Student: The target is a ubiquitin-like domain-containing protein from Halobacteria: MGERIHVEGTEVPVESGTTVQQLKERLGRDDGELATYEENGEVKVLGDRDIVADAVPEETNIILTDINT

The starting minibinder is: SEEKILKRYRKALEKVFKSKSPEKYKKELKEILSKVESKKAVEKVRNVFGSVLNEERKKFGKDGKEKEWKAKAAFVYNIFQAFRNSFLEKQ

Here is the predicted structure of the unmutated complex.
Amino acid sequence: MGERIHVEGTEVPVESGTTVQQLKERLGRDDGELATYEENGEVKVLGDRDIVADAVPEETNIILTDINT
Amino acid sequence: SEEKILKRYRKALEKVFKSKSPEKYKKELKEILSKVESKKAVEKVRNVFGSVLNEERKKFGKDGKEKEWKAKAAFVYNIFQAFRNSFLEKQ
């Protein structure tokens, strides 16, 4: 059973046990990138060990920001 | 000078992560960022921002305080993003 979320506007189905770190790996993203989403007009930060399906509701848009250079 | 701005920004960010009351630094952070005048300088500010967040992430994760890091990271990120969006709108 999966959850439908968006990463930077693109729909990405995720399995119920998928962590933010695993999501980054699956998408070929750098593990140091900052994962955020918006809730009630406020930006929230996701940790690498957060389970995506537990941390955000379906249809949430997750933004990955490169903070490494 | 640009170098002074970057040093002030780094120190202010570090204060946020050491403080139990990060809101005290909102005006200081906004003031420092308001002095950034070039797109090249914005990129250097972004590098400082990322460096501090990653350094602090390692500390808070090691001590089992990731929830505290997430809250402080969100606080400074919102201020930085508002600055960056405002700066880019001037382009």

Tutor: All structures and binding effects here are computed rather than measured.

Student: The first swap is R46M, in the binder's helix 3. Arg46 rests against the target's Asp66 and hydrogen-bonds to its backbone. What does methionine do?

Tutor: Predicted affinity is lower, so the starting design remains the incumbent. No reliable binding arrangement emerges. Methionine may give up the hydrogen bond without supplying useful packing in return.

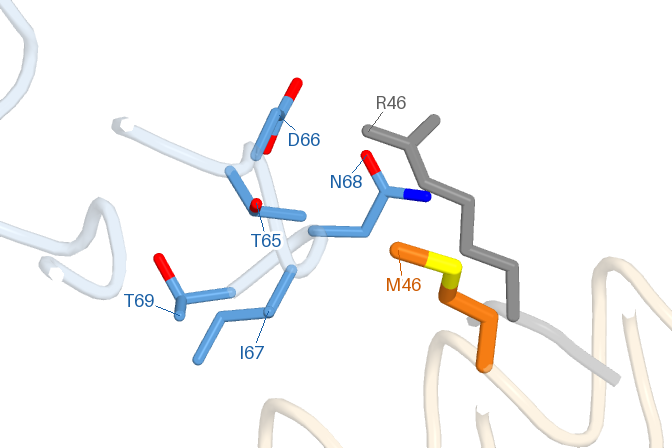
R46M near target residues Thr65 to Thr69, with the old side chain gray, the new one orange and the target's residues blue. Throughout, dashed lines are the polar contacts of just the one model drawn; the text goes by what most predictions agree on, which may be fewer bonds.

Student: In helix 4, the binder's Tyr77 touches the target's Leu34, Thr36, Val43 and Thr65, and hydrogen-bonds to that last threonine. What about Y77P?

Tutor: It scores below the incumbent and cannot be placed on the target with confidence. Proline lacks the backbone NH that a helix uses for hydrogen bonding, so it probably distorts this stretch.

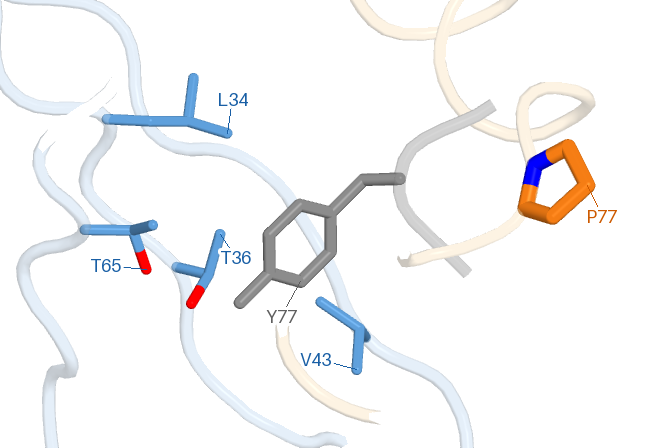
Y77P laid onto the earlier design's pose, beside the target's Leu34, Thr36, Val43 and Thr65.

Student: Next door, the binder's Asn78 lies against the target's Val43. How does N78A fare?

Tutor: The calculation disfavors it, and the binder's position becomes uncertain. Alanine may be too short to maintain the contact with that target strand. Asn78 stays.

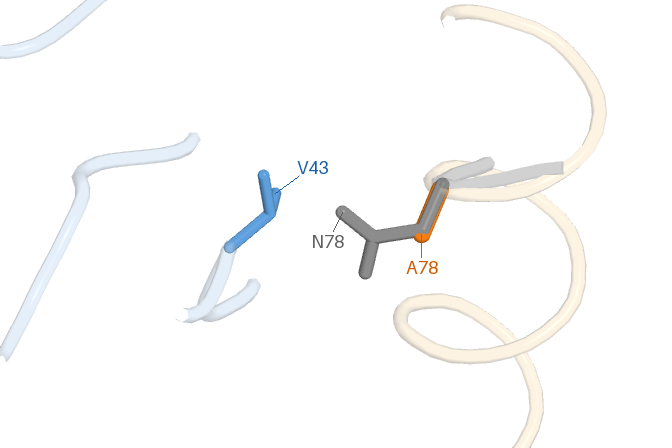
N78A beside the target's Val43.

Student: K70E reverses a charge in helix 4. The binder's Lys70 touches the target's Val45 and Leu46 and forms a salt bridge with its Asp50. What happens?

Tutor: Predicted affinity is higher, making this the incumbent. Glu70 contacts the target's Leu46 and Gly47 and hydrogen-bonds to the Gly47 backbone. It sits near the similarly charged Asp50, but the binder's Lys67 takes over that salt bridge. The binder's Ala73 also meets target Val45, while its Tyr77 leaves target Thr36. The backbone bond and replacement bridge plausibly outweigh the repulsion.

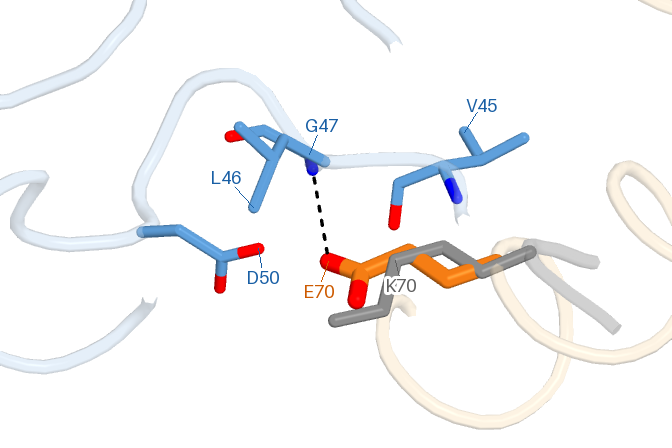
K70E with the target's Val45, Leu46, Gly47 and Asp50.

Student: The binder's Arg57, in helix 3, forms a salt bridge with target Asp48, bonds to the backbone of target Gly32 and lies near the target's positive Lys24. And R57K?

Tutor: It scores about level with the incumbent, so arginine stays. Lys57 keeps the bridge and the like-charged neighbor but drops the backbone bond, and nearby packing rearranges. The positive charge may be what matters most here.

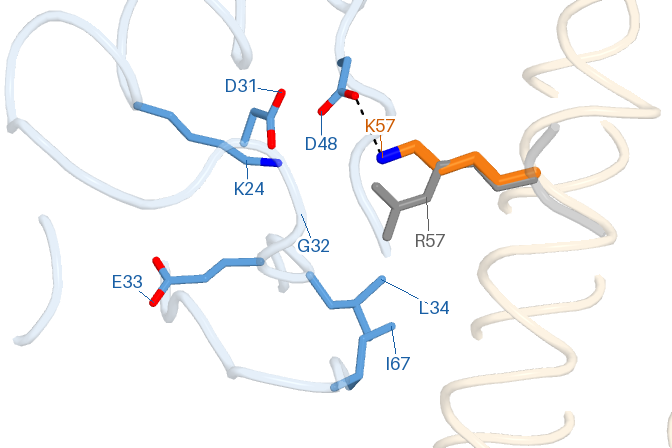
R57K among target residues including Lys24, Gly32 and Asp48.

Student: What about L53I+F80Y? The binder's Leu53, in helix 3, touches target Ile67, while its Phe80, in helix 4, has no consistent contact with the target.

Tutor: This design is expected to be a stronger binder, and both swaps carry forward. Ile53 still touches Ile67, and Tyr80 finds no lasting partner. Binder Phe49 gains contact with Ile67, binder Arg46 bonds to the target's Asn68 backbone, and binder Arg57 switches its backbone bond from target Gly32 to Asp31. The binder's Asn54 and Asn78 lose packing. Helix 3 may settle differently, but neither swap can take the credit alone.

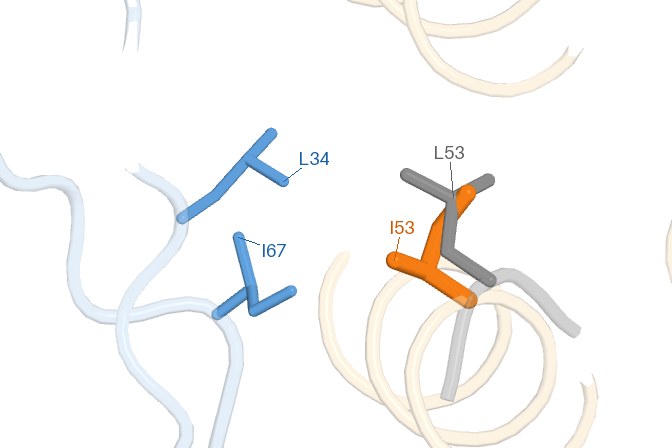
L53I beside the target's Leu34 and Ile67.

Student: Then I53V+Y77K. Binder Ile53 meets target Ile67, and binder Tyr77 covers the target's Leu34, Thr36 and Val43. How does that compare?

Tutor: It scores far below the incumbent, with no dependable model of the complex, and is dropped. Lysine would bring a charge onto a largely nonpolar patch, and valine would offer less surface to Ile67. Either or both could be responsible.

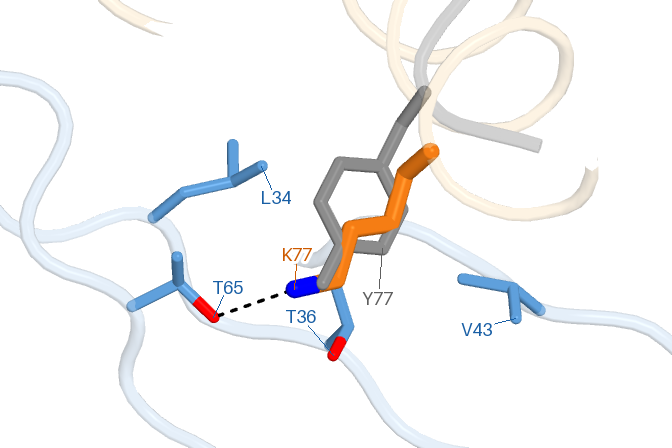
Y77K with the target's Leu34, Thr36, Val43 and Thr65.

Student: And Y77V alone, replacing that same ring over the target's Leu34, Thr36 and Val43?

Tutor: It is predicted to stabilize the complex and becomes the incumbent. Val77 touches only Val43. The binder's Asn54 and Asn78 regain their packing on target Ile67 and Val43, and its Arg57 returns from target Asp31 to Gly32. The recently gained contacts of binder Arg46 and Phe49 disappear. A compact nonpolar side chain may let its neighbors fit better, even though it covers less of the target itself.

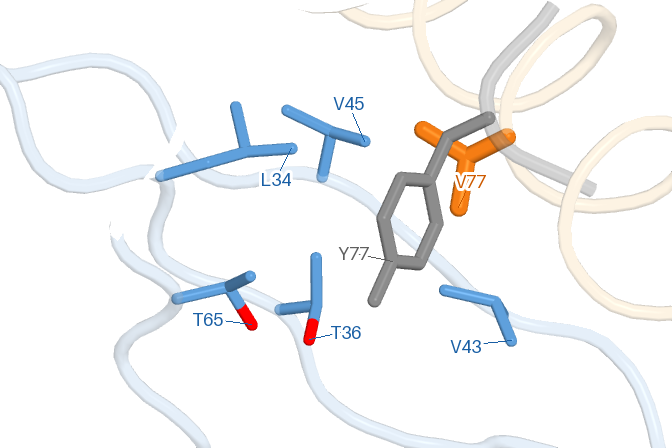
Y77V with the target's Leu34, Thr36, Val43, Val45 and Thr65.

Student: In helix 3, the binder's Asn54 now leans on target Ile67. What does N54H give?

Tutor: An expected weaker binder, so asparagine stays. His54 touches the target's Gly32 and Ile67 and hydrogen-bonds to its Asn68 and the Gly32 backbone. However, binder Arg57 loses its bond to Gly32, and binder Glu66 loses one to the target's Arg49 backbone. The larger side chain seems to make contacts at the expense of existing ones.

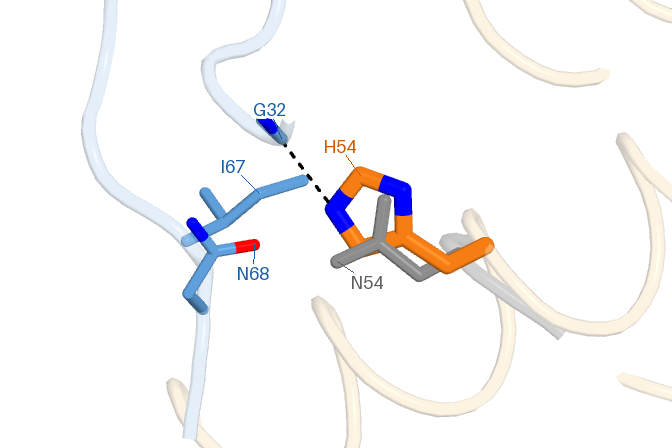
N54H with the target's Gly32, Ile67 and Asn68.

Student: E70H+A74E changes helix 4. Binder Glu70 touches the target's Leu46 and Gly47 and bonds to the Gly47 backbone, and binder Ala74 sits against target Val45. What is the result?

Tutor: Predicted affinity is much lower, no trustworthy placement emerges, and neither swap is kept. Histidine may lose the backbone bond, and glutamate may crowd Val45 with a charged group, though their effects cannot be separated.

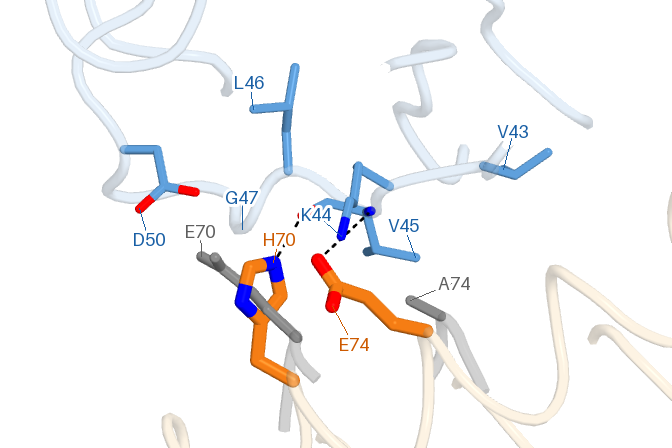
E70H+A74E with target residues Val43 to Gly47 and Asp50.

Student: How about E70D+N78S? Binder Glu70 has those same contacts, and binder Asn78 both touches target Val43 and hydrogen-bonds to its backbone.

Tutor: The calculation strongly disfavors it, so the incumbent holds. The binder shifts on the target, rearranging the helix 3 contacts too. Asp70 touches target Val45 instead, and Ser78 still meets Val43, but both backbone bonds are gone. These side chains resemble the old ones chemically yet probably lack the reach. Which swap costs more is unresolved.

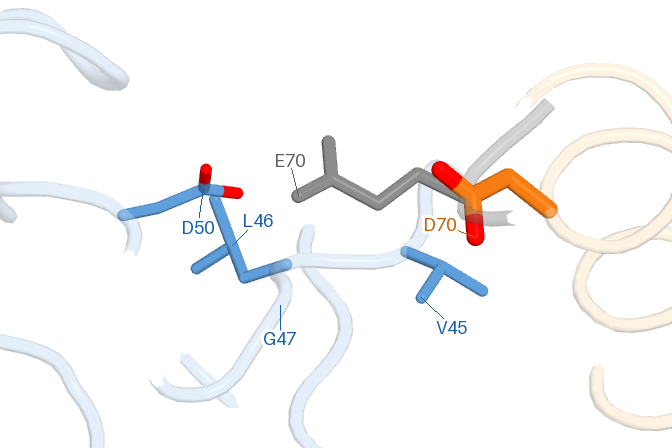
E70D with the target's Val45, Leu46, Gly47 and Asp50.

Student: The binder's Glu66, in helix 4, lies against the target's Gly47 and Arg49, bonds to the backbone of its Asp48 and Arg49, and sits near its negative Asp50. What does E66R do?

Tutor: It is predicted to destabilize the complex greatly, leaving the binding geometry uncertain. Glu66 stays. Its carboxylate probably accepts hydrogen bonds from the loop's backbone NH groups, a job arginine cannot do however well its charge suits Asp50.

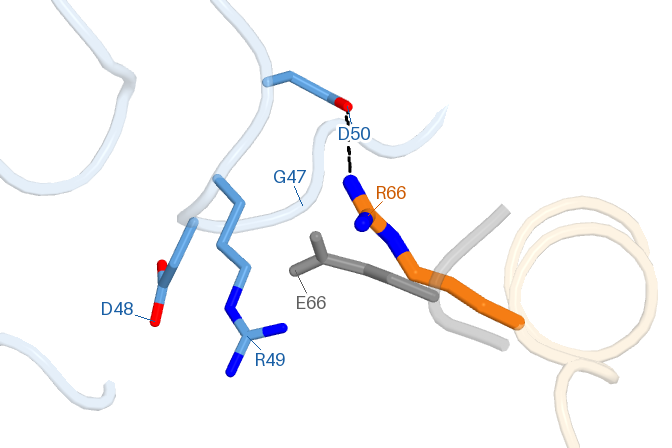
E66R beside the target's Gly47, Asp48, Arg49 and Asp50.

Student: Back in helix 3, binder Arg46 hydrogen-bonds to the backbone of target Asp66. What about R46F?

Tutor: This design scores above the incumbent and replaces it. Phe46 gives up the bond and nestles against the target's Thr65 and Ile67. A rigid aromatic ring may provide packing that flexible methionine does not, although those two swaps are made in different backgrounds.

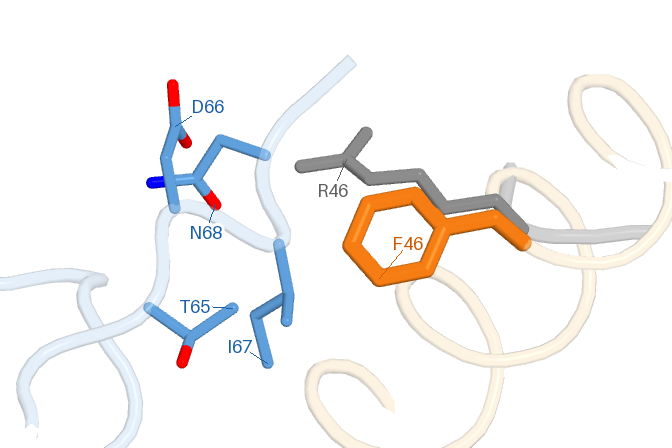
R46F with the target's Thr65, Asp66, Ile67 and Asn68.

Student: In this incumbent, binder Arg57 has just its salt bridge to target Asp48. How does R57K fare here?

Tutor: Predicted affinity is essentially unchanged, and arginine is retained. Lys57 preserves the bridge while coming near the target's Lys24, again suggesting that either positive residue serves.

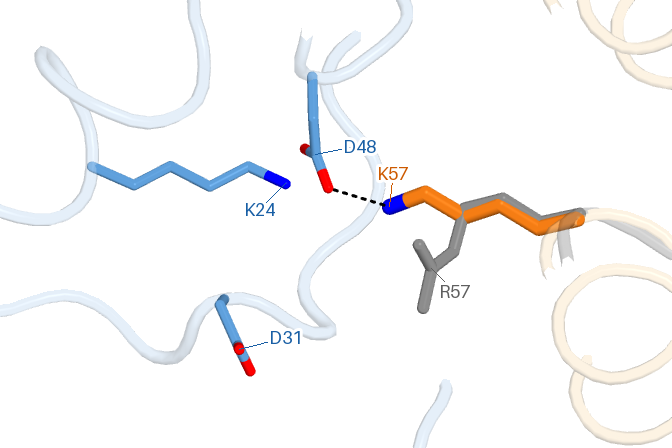
R57K with the target's Lys24, Asp31 and Asp48.

Student: And V16A+R84K? Neither the binder's Val16, in helix 1, nor its Arg84, in helix 4, stays in contact with the target.

Tutor: The calculation has no clear preference, so the incumbent stands. Ala16 and Lys84 make no steady contact either, which likely explains the indifference.

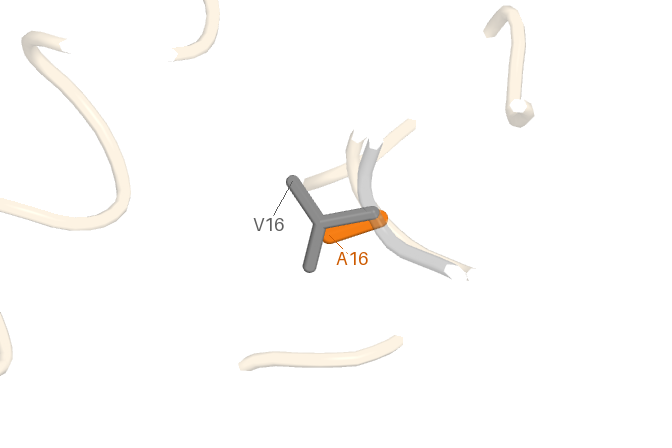
V16A, with no target residue close enough to be drawn.

Student: What happens with E70Y? Binder Glu70 still touches target Leu46 and Gly47, bonding to the latter's backbone near target Asp50.

Tutor: The design is expected to be a much weaker binder and is set aside. Its placement is unreliable, but a bulky ring presumably cannot reproduce glutamate's fit and hydrogen bond at Gly47, even though it removes the charge conflict.

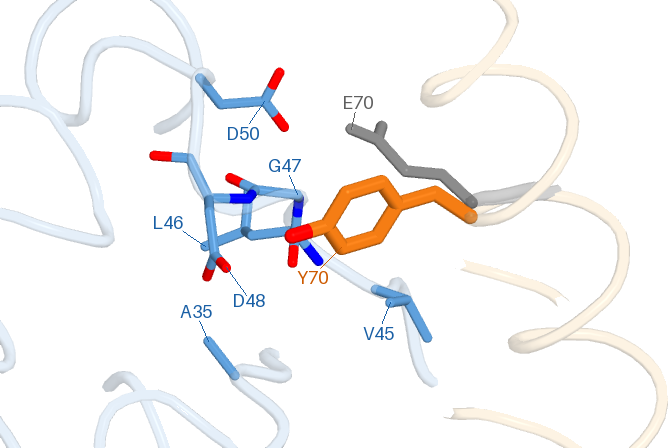
E70Y laid onto the earlier design's pose, near target residues including Leu46, Gly47 and Asp50.

Student: Binder Asn54 touches target Ile67 and hydrogen-bonds to target Asn68. What does N54M change?

Tutor: Predicted affinity is lower, so Asn54 stays. Met54 contacts the target's Gly32 and Ile67, and binder Arg57 gains a bond to the target's Asp31 backbone, but the Asn68 bond is lost. Since histidine makes that bond and is also disfavored, size may matter as well as polarity.

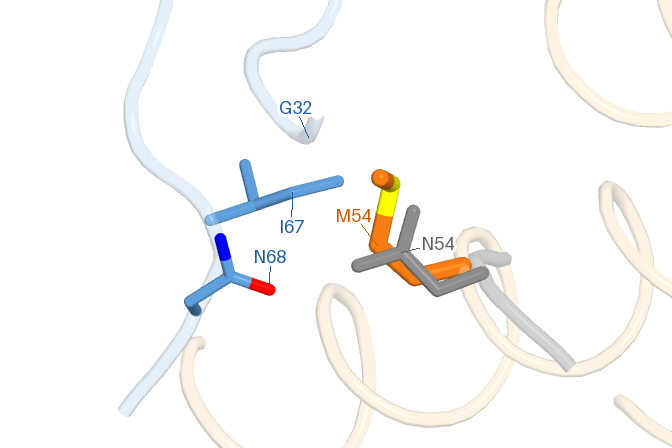
N54M with the target's Gly32, Ile67 and Asn68.

Student: Which design is best overall?

Tutor: The one carrying R46F+L53I+K70E+Y77V+F80Y. Its predicted affinity is far higher than the starting design's, and its interface is modelled with confidence.

Its sequence is: SEEKILKRYRKALEKVFKSKSPEKYKKELKEILSKVESKKAVEKVFNVFGSVINEERKKFGKDGKEKEWEAKAAFVVNIYQAFRNSFLEKQ

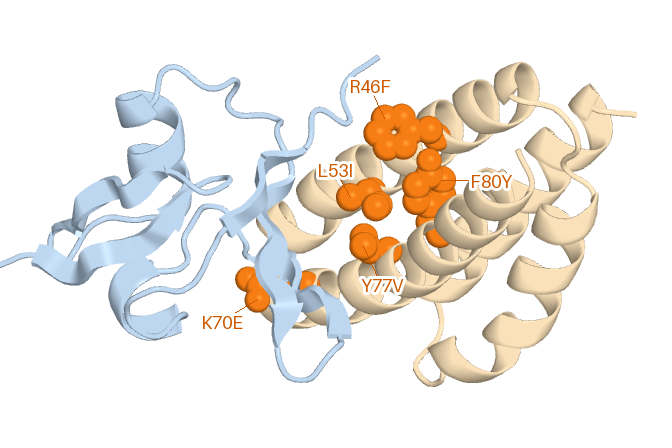
The final complex, with the target pale blue, the binder pale orange and the side chains that differ from the start as orange spheres.

Student: So what does this target want from a binder?

Tutor: On the binder's helix 4, the predictions favor side chains that reach the target's backbone: Glu66 and Glu70 at the loop around Gly47 and Asp48, and Asn78 at Val43. Binder Glu66 and Lys67 also pair with the target's Arg49 and Asp50, respectively. The target's nonpolar Leu34, Val43 and Val45 are covered by the binder's Trp69 and its compact Ala73, Ala74 and Val77.

On helix 3, they favor aromatic Phe46, nonpolar Ile53 and small, polar Asn54 around the target's Ile67, with a positive residue at binder position 57 facing target Asp48.

In the binder, they disfavor methionine at 46, larger residues at 54, arginine at 66, tyrosine at 70, proline at 77 and alanine at 78. Shortening Glu70 or placing a charge at 74 or 77 also looks risky, though that evidence comes only from paired swaps.